# Designing a minibinder against a cubilin CUB domain

The target is a CUB domain of the cubilin homolog from *Drosophila melanogaster*.

Target sequence: CGGVYTAKEGTISESSTANTEPGGVSCEYEIHLAVGEQVVIQFARLELDPLDCLEVLDITDEGGSILQEKICGSDASRLNPPTFTSEFNRLKIKFYARAGSFQLNYRMA

Starting binder: NSFSEAEMEEIRRLFQAIDRLERRLQRARRRRQRQQGQGAEEERQIIQMLAAAFRRLIEIFREALQQ

This is the structural model for those sequences.
């Protein structure tokens, strides 16, 4: 799981199933567009068990990172699909799940 | 010497990002003062993000001056 995405638009998804490891899986996804471009993501599906979490982070080429949002716990299917816009050209998603899943669409802003 | 429409939009976005980051920095500083130092890493990361925004502005202006 995980990866780096450089296309100007696309879909990222993960469907985690129960696994044999006590901590579940940890997956990292990076969207990396050209300098000066911004990333917009929108979740089409975000399903989290109580111990699952997803983080959205802004990152810079110099290695700086700042958390935009951490989403944990209860089923997000009843929420409006959350949308995030990066400050710069790179956005990272960290997904910590035992049984959760997500699907997001991203585009250049 | 003028900026393209795309450059003007990026400049606007960068100023908006700087404004947001400065507000986050002030909140982080207030938390650190009340919480006796917790959050120092957050301040550092916000400062790095601000530096990146200013660097990008300087690059845009430098390129405009070379035209």
């Amino acid at each position: 799981c995980g990866g780096v995405y450089t296309a100007k638009e696309g879909t990222i998804s993960e469907s985690s199933t129960a696994n044999t490891e006590p901590g579940g899986v940890s997956c990292e996804y990076e969207i990396h567009l050209a300098v000066g471009e911004q990333v917009v993501i929108q979740f089409a599906r975000l399903e989290l068990d109580p111990l699952d979490c997803l983080e959205v982070l802004d990152i810079t080429d110099e290695g700086g990172s700042i958390l935009q949002e951490k989403i944990c716990g209860s089923d997000a299917s009843r929420l409006n699909p959350p949308t995030f816009t990066s400050e710069f050209n790179r956005l990272k998603i960290k997904f910590y799940a035992r049984a959760g899943s997500f699907q997001l669409n991203y585009r250049m802003a | 010497n003028s900026f393209s429409e795309a450059e003007m939009e990026e400049i606007r976005r960068l100023f908006q990002a700087i404004d947001r980051l400065e507000r986050r920095l002030q909140r982080a500083r207030r938390r650190r003062q009340r919480q006796q130092g917790q959050g120092a890493e957050e301040e550092r990361q916000i400062i790095q993000m601000l530096a990146a925004a200013f660097r990008r502005l300087i690059e845009i202006f430098r390129e405009a001056l070379q035209q």

All structures and binding effects here come from computation, not from experiment.

## The binder's helices and the target's Glu87–Phe88 loop

The first design makes R31Q/R44Q/M49R/A53L. On binder helix 2, Met49 rests against target Asp58, Thr60, Ile66 and Phe88, and Ala53 meets that same phenylalanine; neither arginine has a steady partner. Predicted affinity decreases sharply from the starting design, and no reliable bound arrangement emerges. A charge at 49 or extra bulk at 53 may fit poorly on this partly hydrophobic surface.

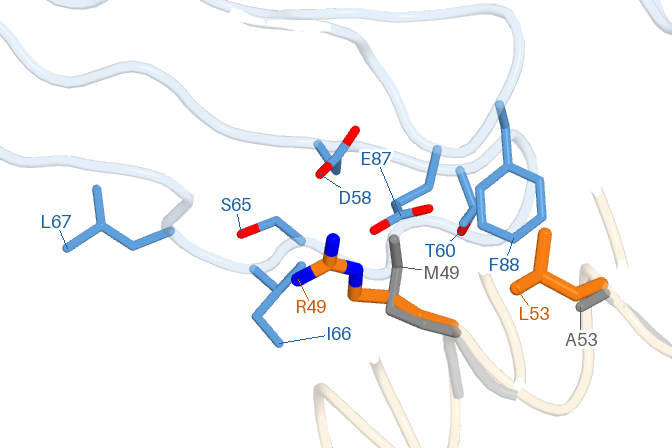
M49R/A53L is overlaid on the earlier pose, with old side chains gray, new ones orange and target residues, including Asp58, Ile66 and Phe88, blue. The close-ups each come from a single predicted structure, whose polar contacts are dashed; some don't hold up in repeat predictions, and the text doesn't count them.

E10T/R20F alters helix 1 of the starting binder, where Glu10 touches target Gly36 and Arg20 forms a salt bridge with target Glu87. The pair is predicted to weaken binding greatly. The binder cannot be placed with confidence, perhaps because phenylalanine cannot replace arginine's charge pairing.

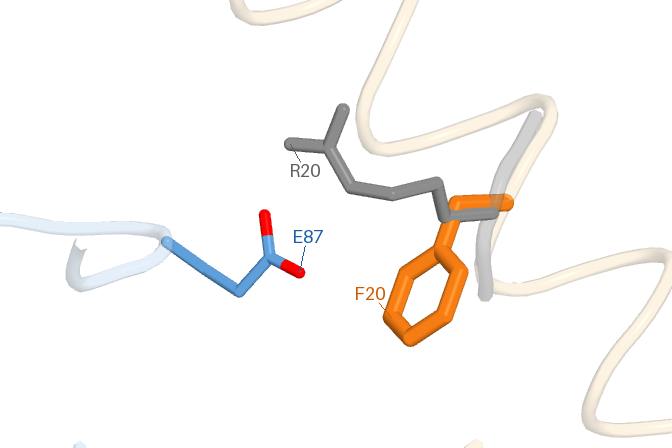
R20F is overlaid on the earlier pose beside target Glu87.

Next comes E9I/R13F/R24K/E63R. Binder Arg13 hydrogen-bonds to target Gln38 and the Gly36 backbone, while binder Arg24 contacts target Ile66 and the Leu67 backbone. Neither glutamate makes a lasting contact. Predicted affinity increases greatly, making this the best design so far.

The binder shifts: its Phe13 lies against target Gly36, Glu37, Gln38, Phe88 and Asn89, and its Lys24 forms a salt bridge with target Glu87. Binder Ile9 grazes target Val35 and Gly36, while binder Arg63 stays unengaged. A flat ring bridging the target's loops plausibly buries more nonpolar surface than arginine did, although the mutations' contributions cannot be separated.

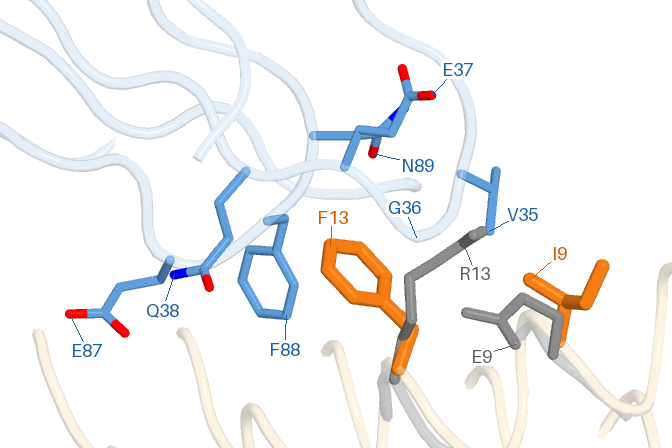
R13F/E9I appears near target Val35–Gln38 and Phe88, with the old binder laid onto the new pose.

M49H/E59R builds on that design, in which binder Met49 touches target Asp58, Ile66, Glu87 and Phe88, and binder Glu59 has no steady partner. The change is predicted to strengthen binding, and the result becomes the best design so far. Binder His49 hydrogen-bonds to target Asp58 while still meeting Ile66 and Glu87, and binder Arg59 just reaches target Asp61. Elsewhere, binder Leu14 regains contact with target Phe88, while binder Arg55 loses a salt bridge to target Glu62. Histidine may suit this spot by combining packing with a hydrogen bond to an acid, though the charge reversal at 59 could also help.

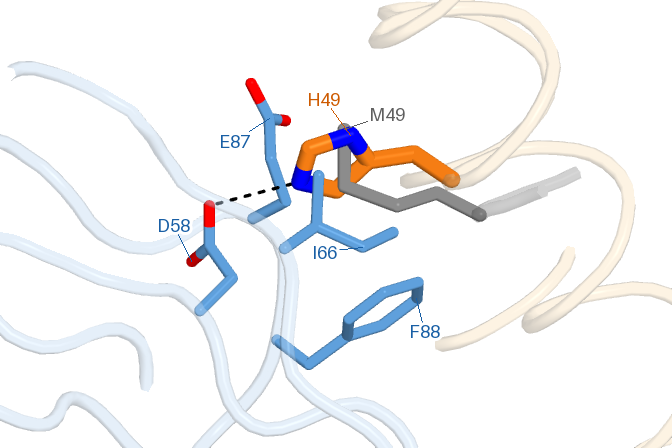
M49H is shown with target Asp58, Ile66, Glu87 and Phe88.

## Between the target's loops and along helix 2

F13S/A17M is made on this His49 design. Binder Phe13 spans target Val35–Gln38, Phe88 and Asn89, and binder Ala17 sits against target Phe88. Predicted affinity decreases steeply. The serine only brushes target Gly36, and although the methionine reaches target Glu87 and Phe88, binder Leu14 and Ala53 lose touch with the latter. Extra bulk at 17 apparently cannot make up for the missing ring.

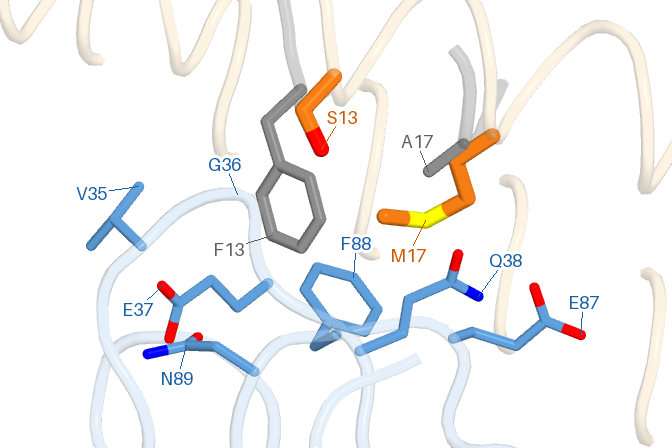
F13S/A17M is shown with target Val35–Gln38 and Glu87–Asn89.

A51G/A64H replaces binder alanines that have no steady contact with the target. Predicted affinity is essentially unchanged, and the mutations are not kept. Neither new residue engages the target, which probably explains the tolerance.

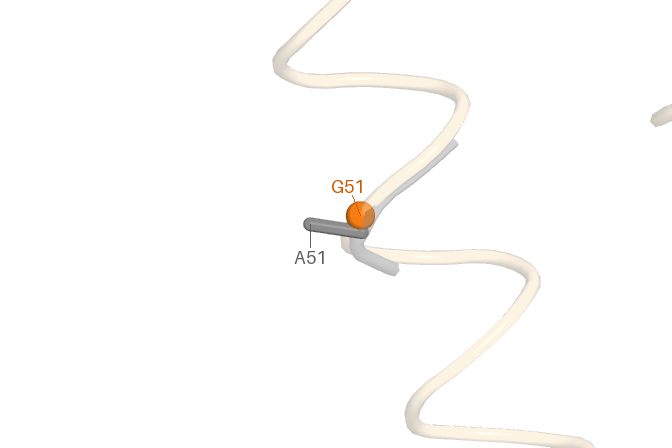
A51G is shown with no target residue near enough to draw.

F13R/A17V/K24R/H49M restores three starting residues and enlarges binder Ala17, beside target Phe88. It replaces the loop-spanning ring, the lysine paired with target Glu87 and the histidine bonded to target Asp58. Binding is predicted to weaken greatly against the best design so far, with no dependable pose. Losing the ring is one plausible cause among several.

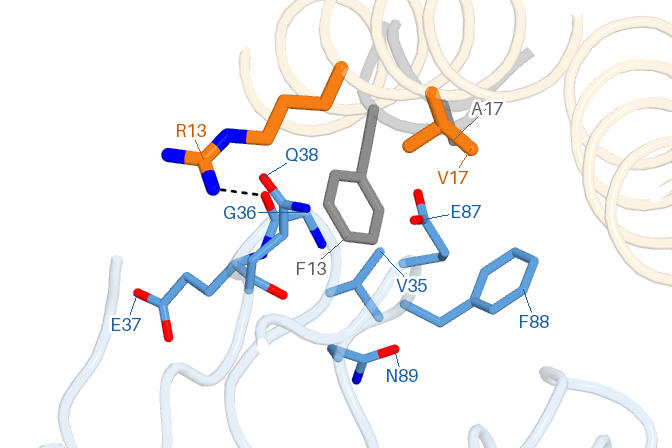
F13R/A17V is shown near target Gly36, Gln38 and Phe88.

In A52V/R55E, the outgoing alanine contacts target Thr60 and the arginine only skims target Asp61. Predicted affinity holds about level, so the best design so far stands. Binder Val52 touches target Thr60 and Phe88, binder Ala17 loses its contact with the latter, and binder Glu55 finds no partner. The small gains and losses may cancel.

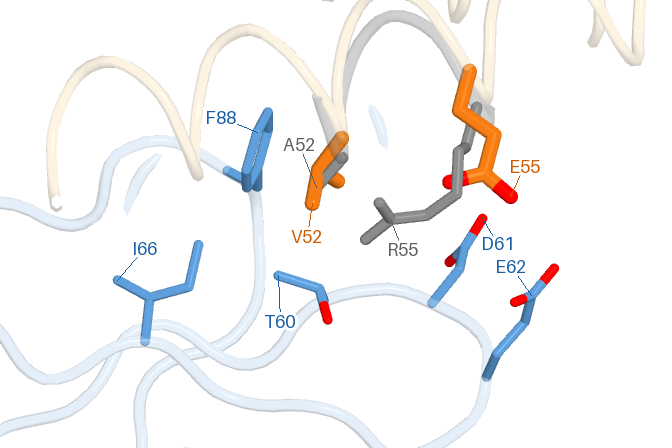
A52V/R55E is shown with target Thr60–Glu62, Ile66 and Phe88.

## Helix 1 and the target's Val35–Gln38 loop

E10K/F13W/L21G/H49Q changes binder Glu10 and Leu21, which touch target Val35 and Glu87 respectively, along with the ring between the loops and the partner of target Asp58. A large decrease in predicted affinity follows, and the binder's placement is uncertain. Tryptophan may be too big for the site, and flexible glycine may loosen helix 1.

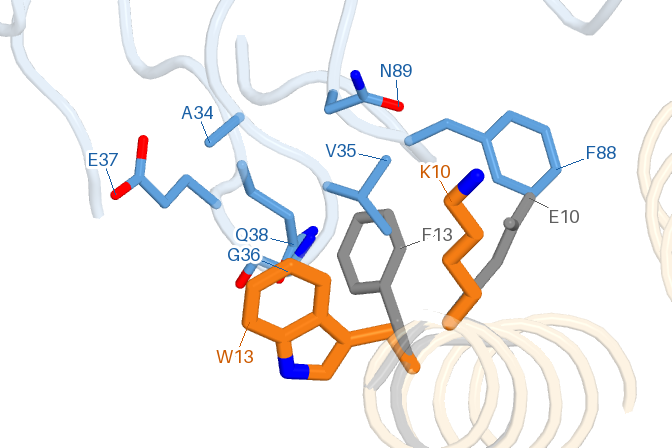
F13W/E10K is overlaid on the earlier pose near target Ala34–Gln38 and Phe88.

F13Y/A17T adds a hydroxyl to the loop-spanning ring and replaces the alanine against target Phe88 with a polar, branched residue. Together they are predicted to weaken binding substantially. Binder Tyr13 hydrogen-bonds to the target's Asn89 backbone but no longer covers target Glu37 and Gln38. Binder Thr17 makes only glancing contacts, and binder Leu14 leaves target Phe88. The new hydrogen bond seems not to repay the lost packing.

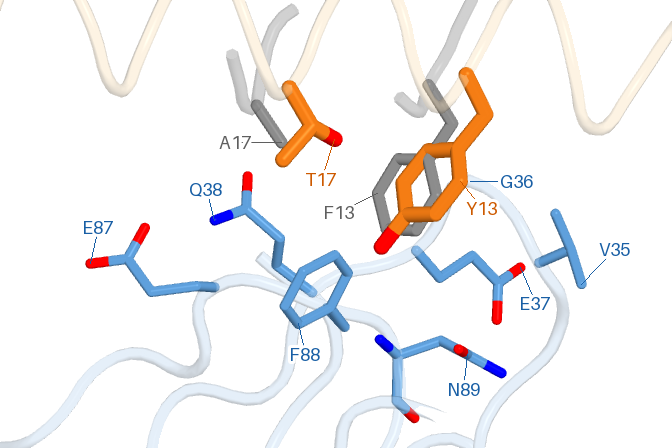
F13Y/A17T is shown with target Val35–Gln38 and Glu87–Asn89.

With F13H/L14S/L21N/K24R, the mutations fall on binder Phe13 and Leu14, both against target Phe88, and binder Leu21 and Lys24, both at target Glu87. Predicted affinity decreases greatly, and no convincing complex forms. Making this helix face more polar probably removes much of the benefit of burying it away from water.

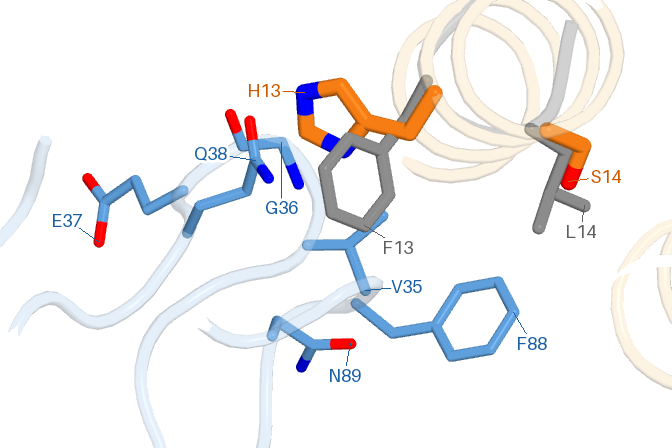
F13H/L14S is overlaid on the earlier pose near target Val35–Gln38, Phe88 and Asn89.

E10K/F13S/A17G/K24F replaces, in order, the binder's contacts with target Val35, both loops, Phe88 and Glu87. The set is predicted to weaken binding severely. No trustworthy pose remains to inspect, but smaller side chains at 13 and 17 would offer less packing, and phenylalanine at 24 cannot form a salt bridge.

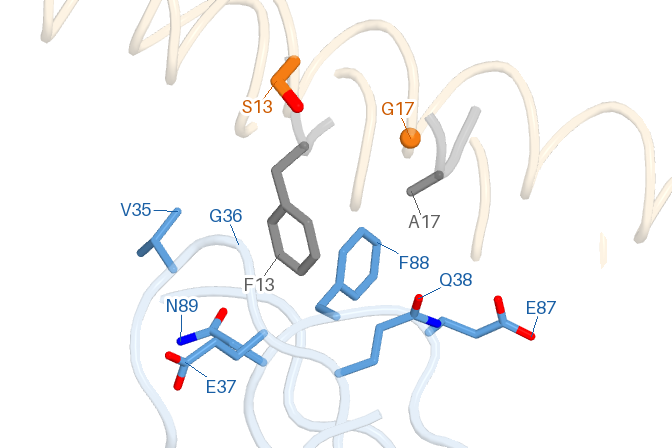
F13S/A17G is overlaid on the earlier pose near target Gly36, Gln38 and Phe88.

I9E/F13Y/Q48L/H49R involves both helices. Binder Ile9 and Phe13 now share target Val35, while binder Gln48 and His49 share target Ile66. Predicted affinity decreases markedly, leaving the bound arrangement unresolved. Tyrosine at 13 and arginine at 49 may each fit poorly, though neither is tested alone.

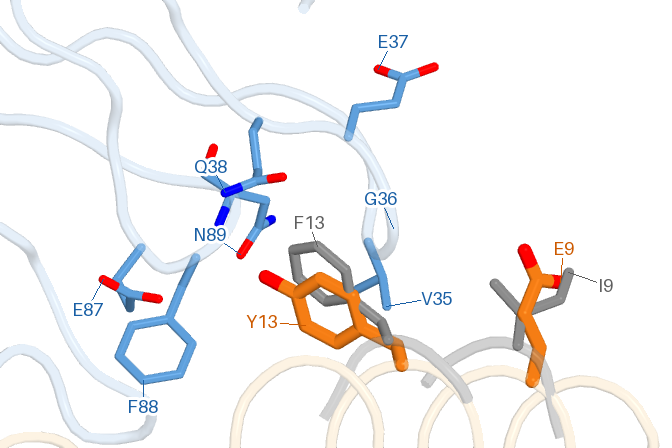
F13Y/I9E is shown with target Val35–Gln38 and Glu87–Asn89.

## Around the target's Glu87 and Asp58

In R20Y/R55Q, binder Arg20 starts out holding target Glu87 through a salt bridge and a hydrogen bond to its backbone, while binder Arg55 hardly reaches target Asp61. The pair is predicted to weaken binding greatly. The binder adopts a different pose, with its Tyr20 against target Gly3 and Val4 and its Gln55 unengaged. Since position 55 tolerates glutamate in an earlier design, losing Arg20 is the likelier cause.

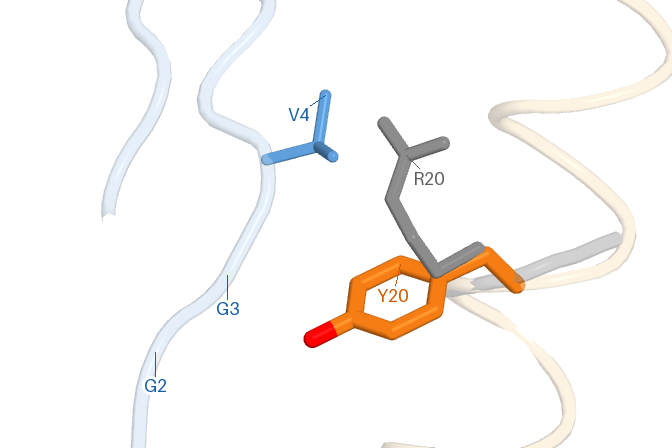
R20Y appears with target Gly2, Gly3 and Val4, with the old binder laid onto the new pose.

F13R/E41Q/H49F/A51R exchanges the loop-spanning ring and the histidine at target Asp58, plus binder Glu41 and Ala51, which lack steady contacts. Predicted affinity decreases sharply, and the binder settles into no clear position. Arginine may cover the loops poorly, and phenylalanine at 49 cannot supply histidine's hydrogen bond.

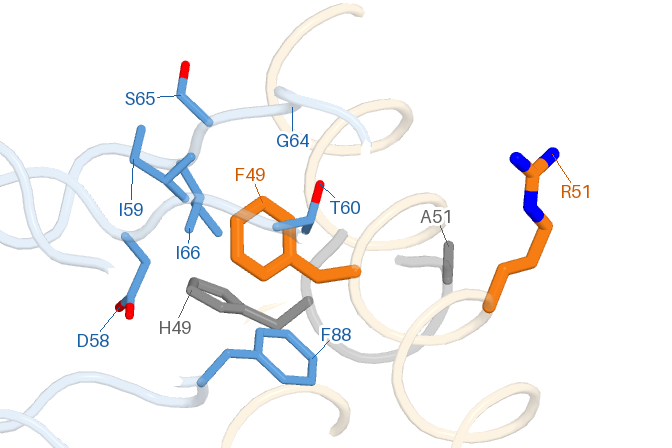
H49F/A51R is shown near target Asp58, Thr60, Ile66 and Phe88.

F13Y/R20G/Q45I/R55N alters the ring between the loops, the arginine holding target Glu87, the glutamine bonded to the target's Leu67 backbone and the arginine near target Asp61. Binding is predicted to weaken greatly, with no reliable pose. Disturbed loop packing and a missing salt bridge could both contribute.

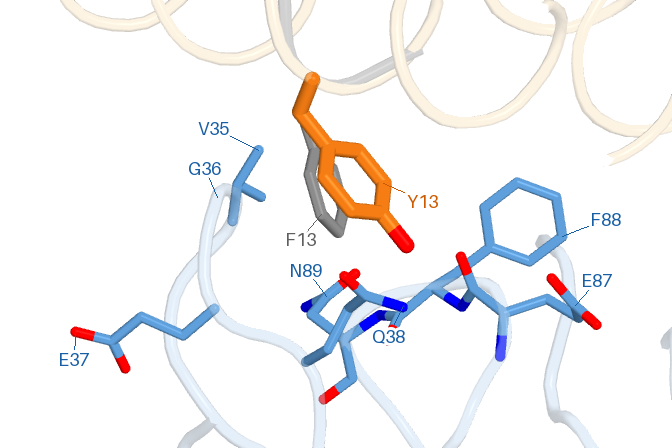
F13Y is overlaid on the earlier pose near target Val35–Gln38 and Glu87–Asn89.

## The whole interface

The best design overall carries E9I/R13F/R24K/E63R and M49H/E59R. Its complex is confidently modelled, and its predicted affinity is far above that of the start.

Final binder: NSFSEAEMIEIRFLFQAIDRLERKLQRARRRRQRQQGQGAEEERQIIQHLAAAFRRLIRIFRRALQQ

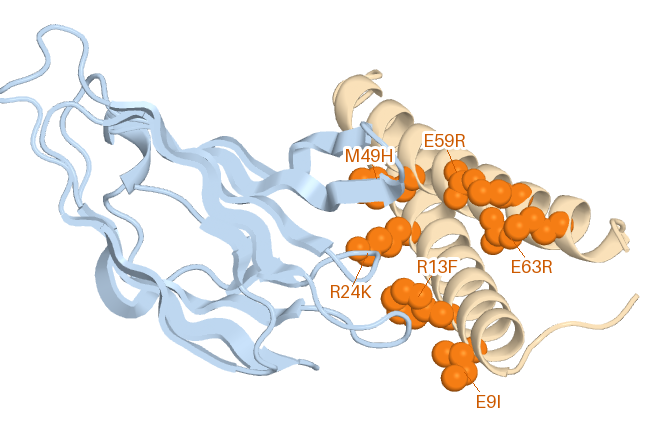
The final complex shows the target in pale blue and the binder in pale orange, with side chains changed from the start as orange spheres.

On binder helix 1, the predictions favor phenylalanine at 13, bridging target Val35–Gln38 and Phe88–Asn89. Every design that replaces it fares much worse, even with another aromatic residue, although other mutations always come along. Nonpolar neighbours complete the patch: binder Ile9 on target Val35, and binder Leu14, Ala17 and Ala53 around target Phe88.

For the target's acids, the predictions favor binder Arg20 and Lys24 as positive partners for target Glu87, with binder Leu21 alongside, and binder His49 to hydrogen-bond with target Asp58 while covering Ile66. Binder positions 51, 52, 55 and 64 tolerate some change without predicted gain. The predictions argue against removing the charge at 20, putting arginine, glutamine or phenylalanine at 49, or trading the nonpolar contacts of helix 1 for polar residues or glycine.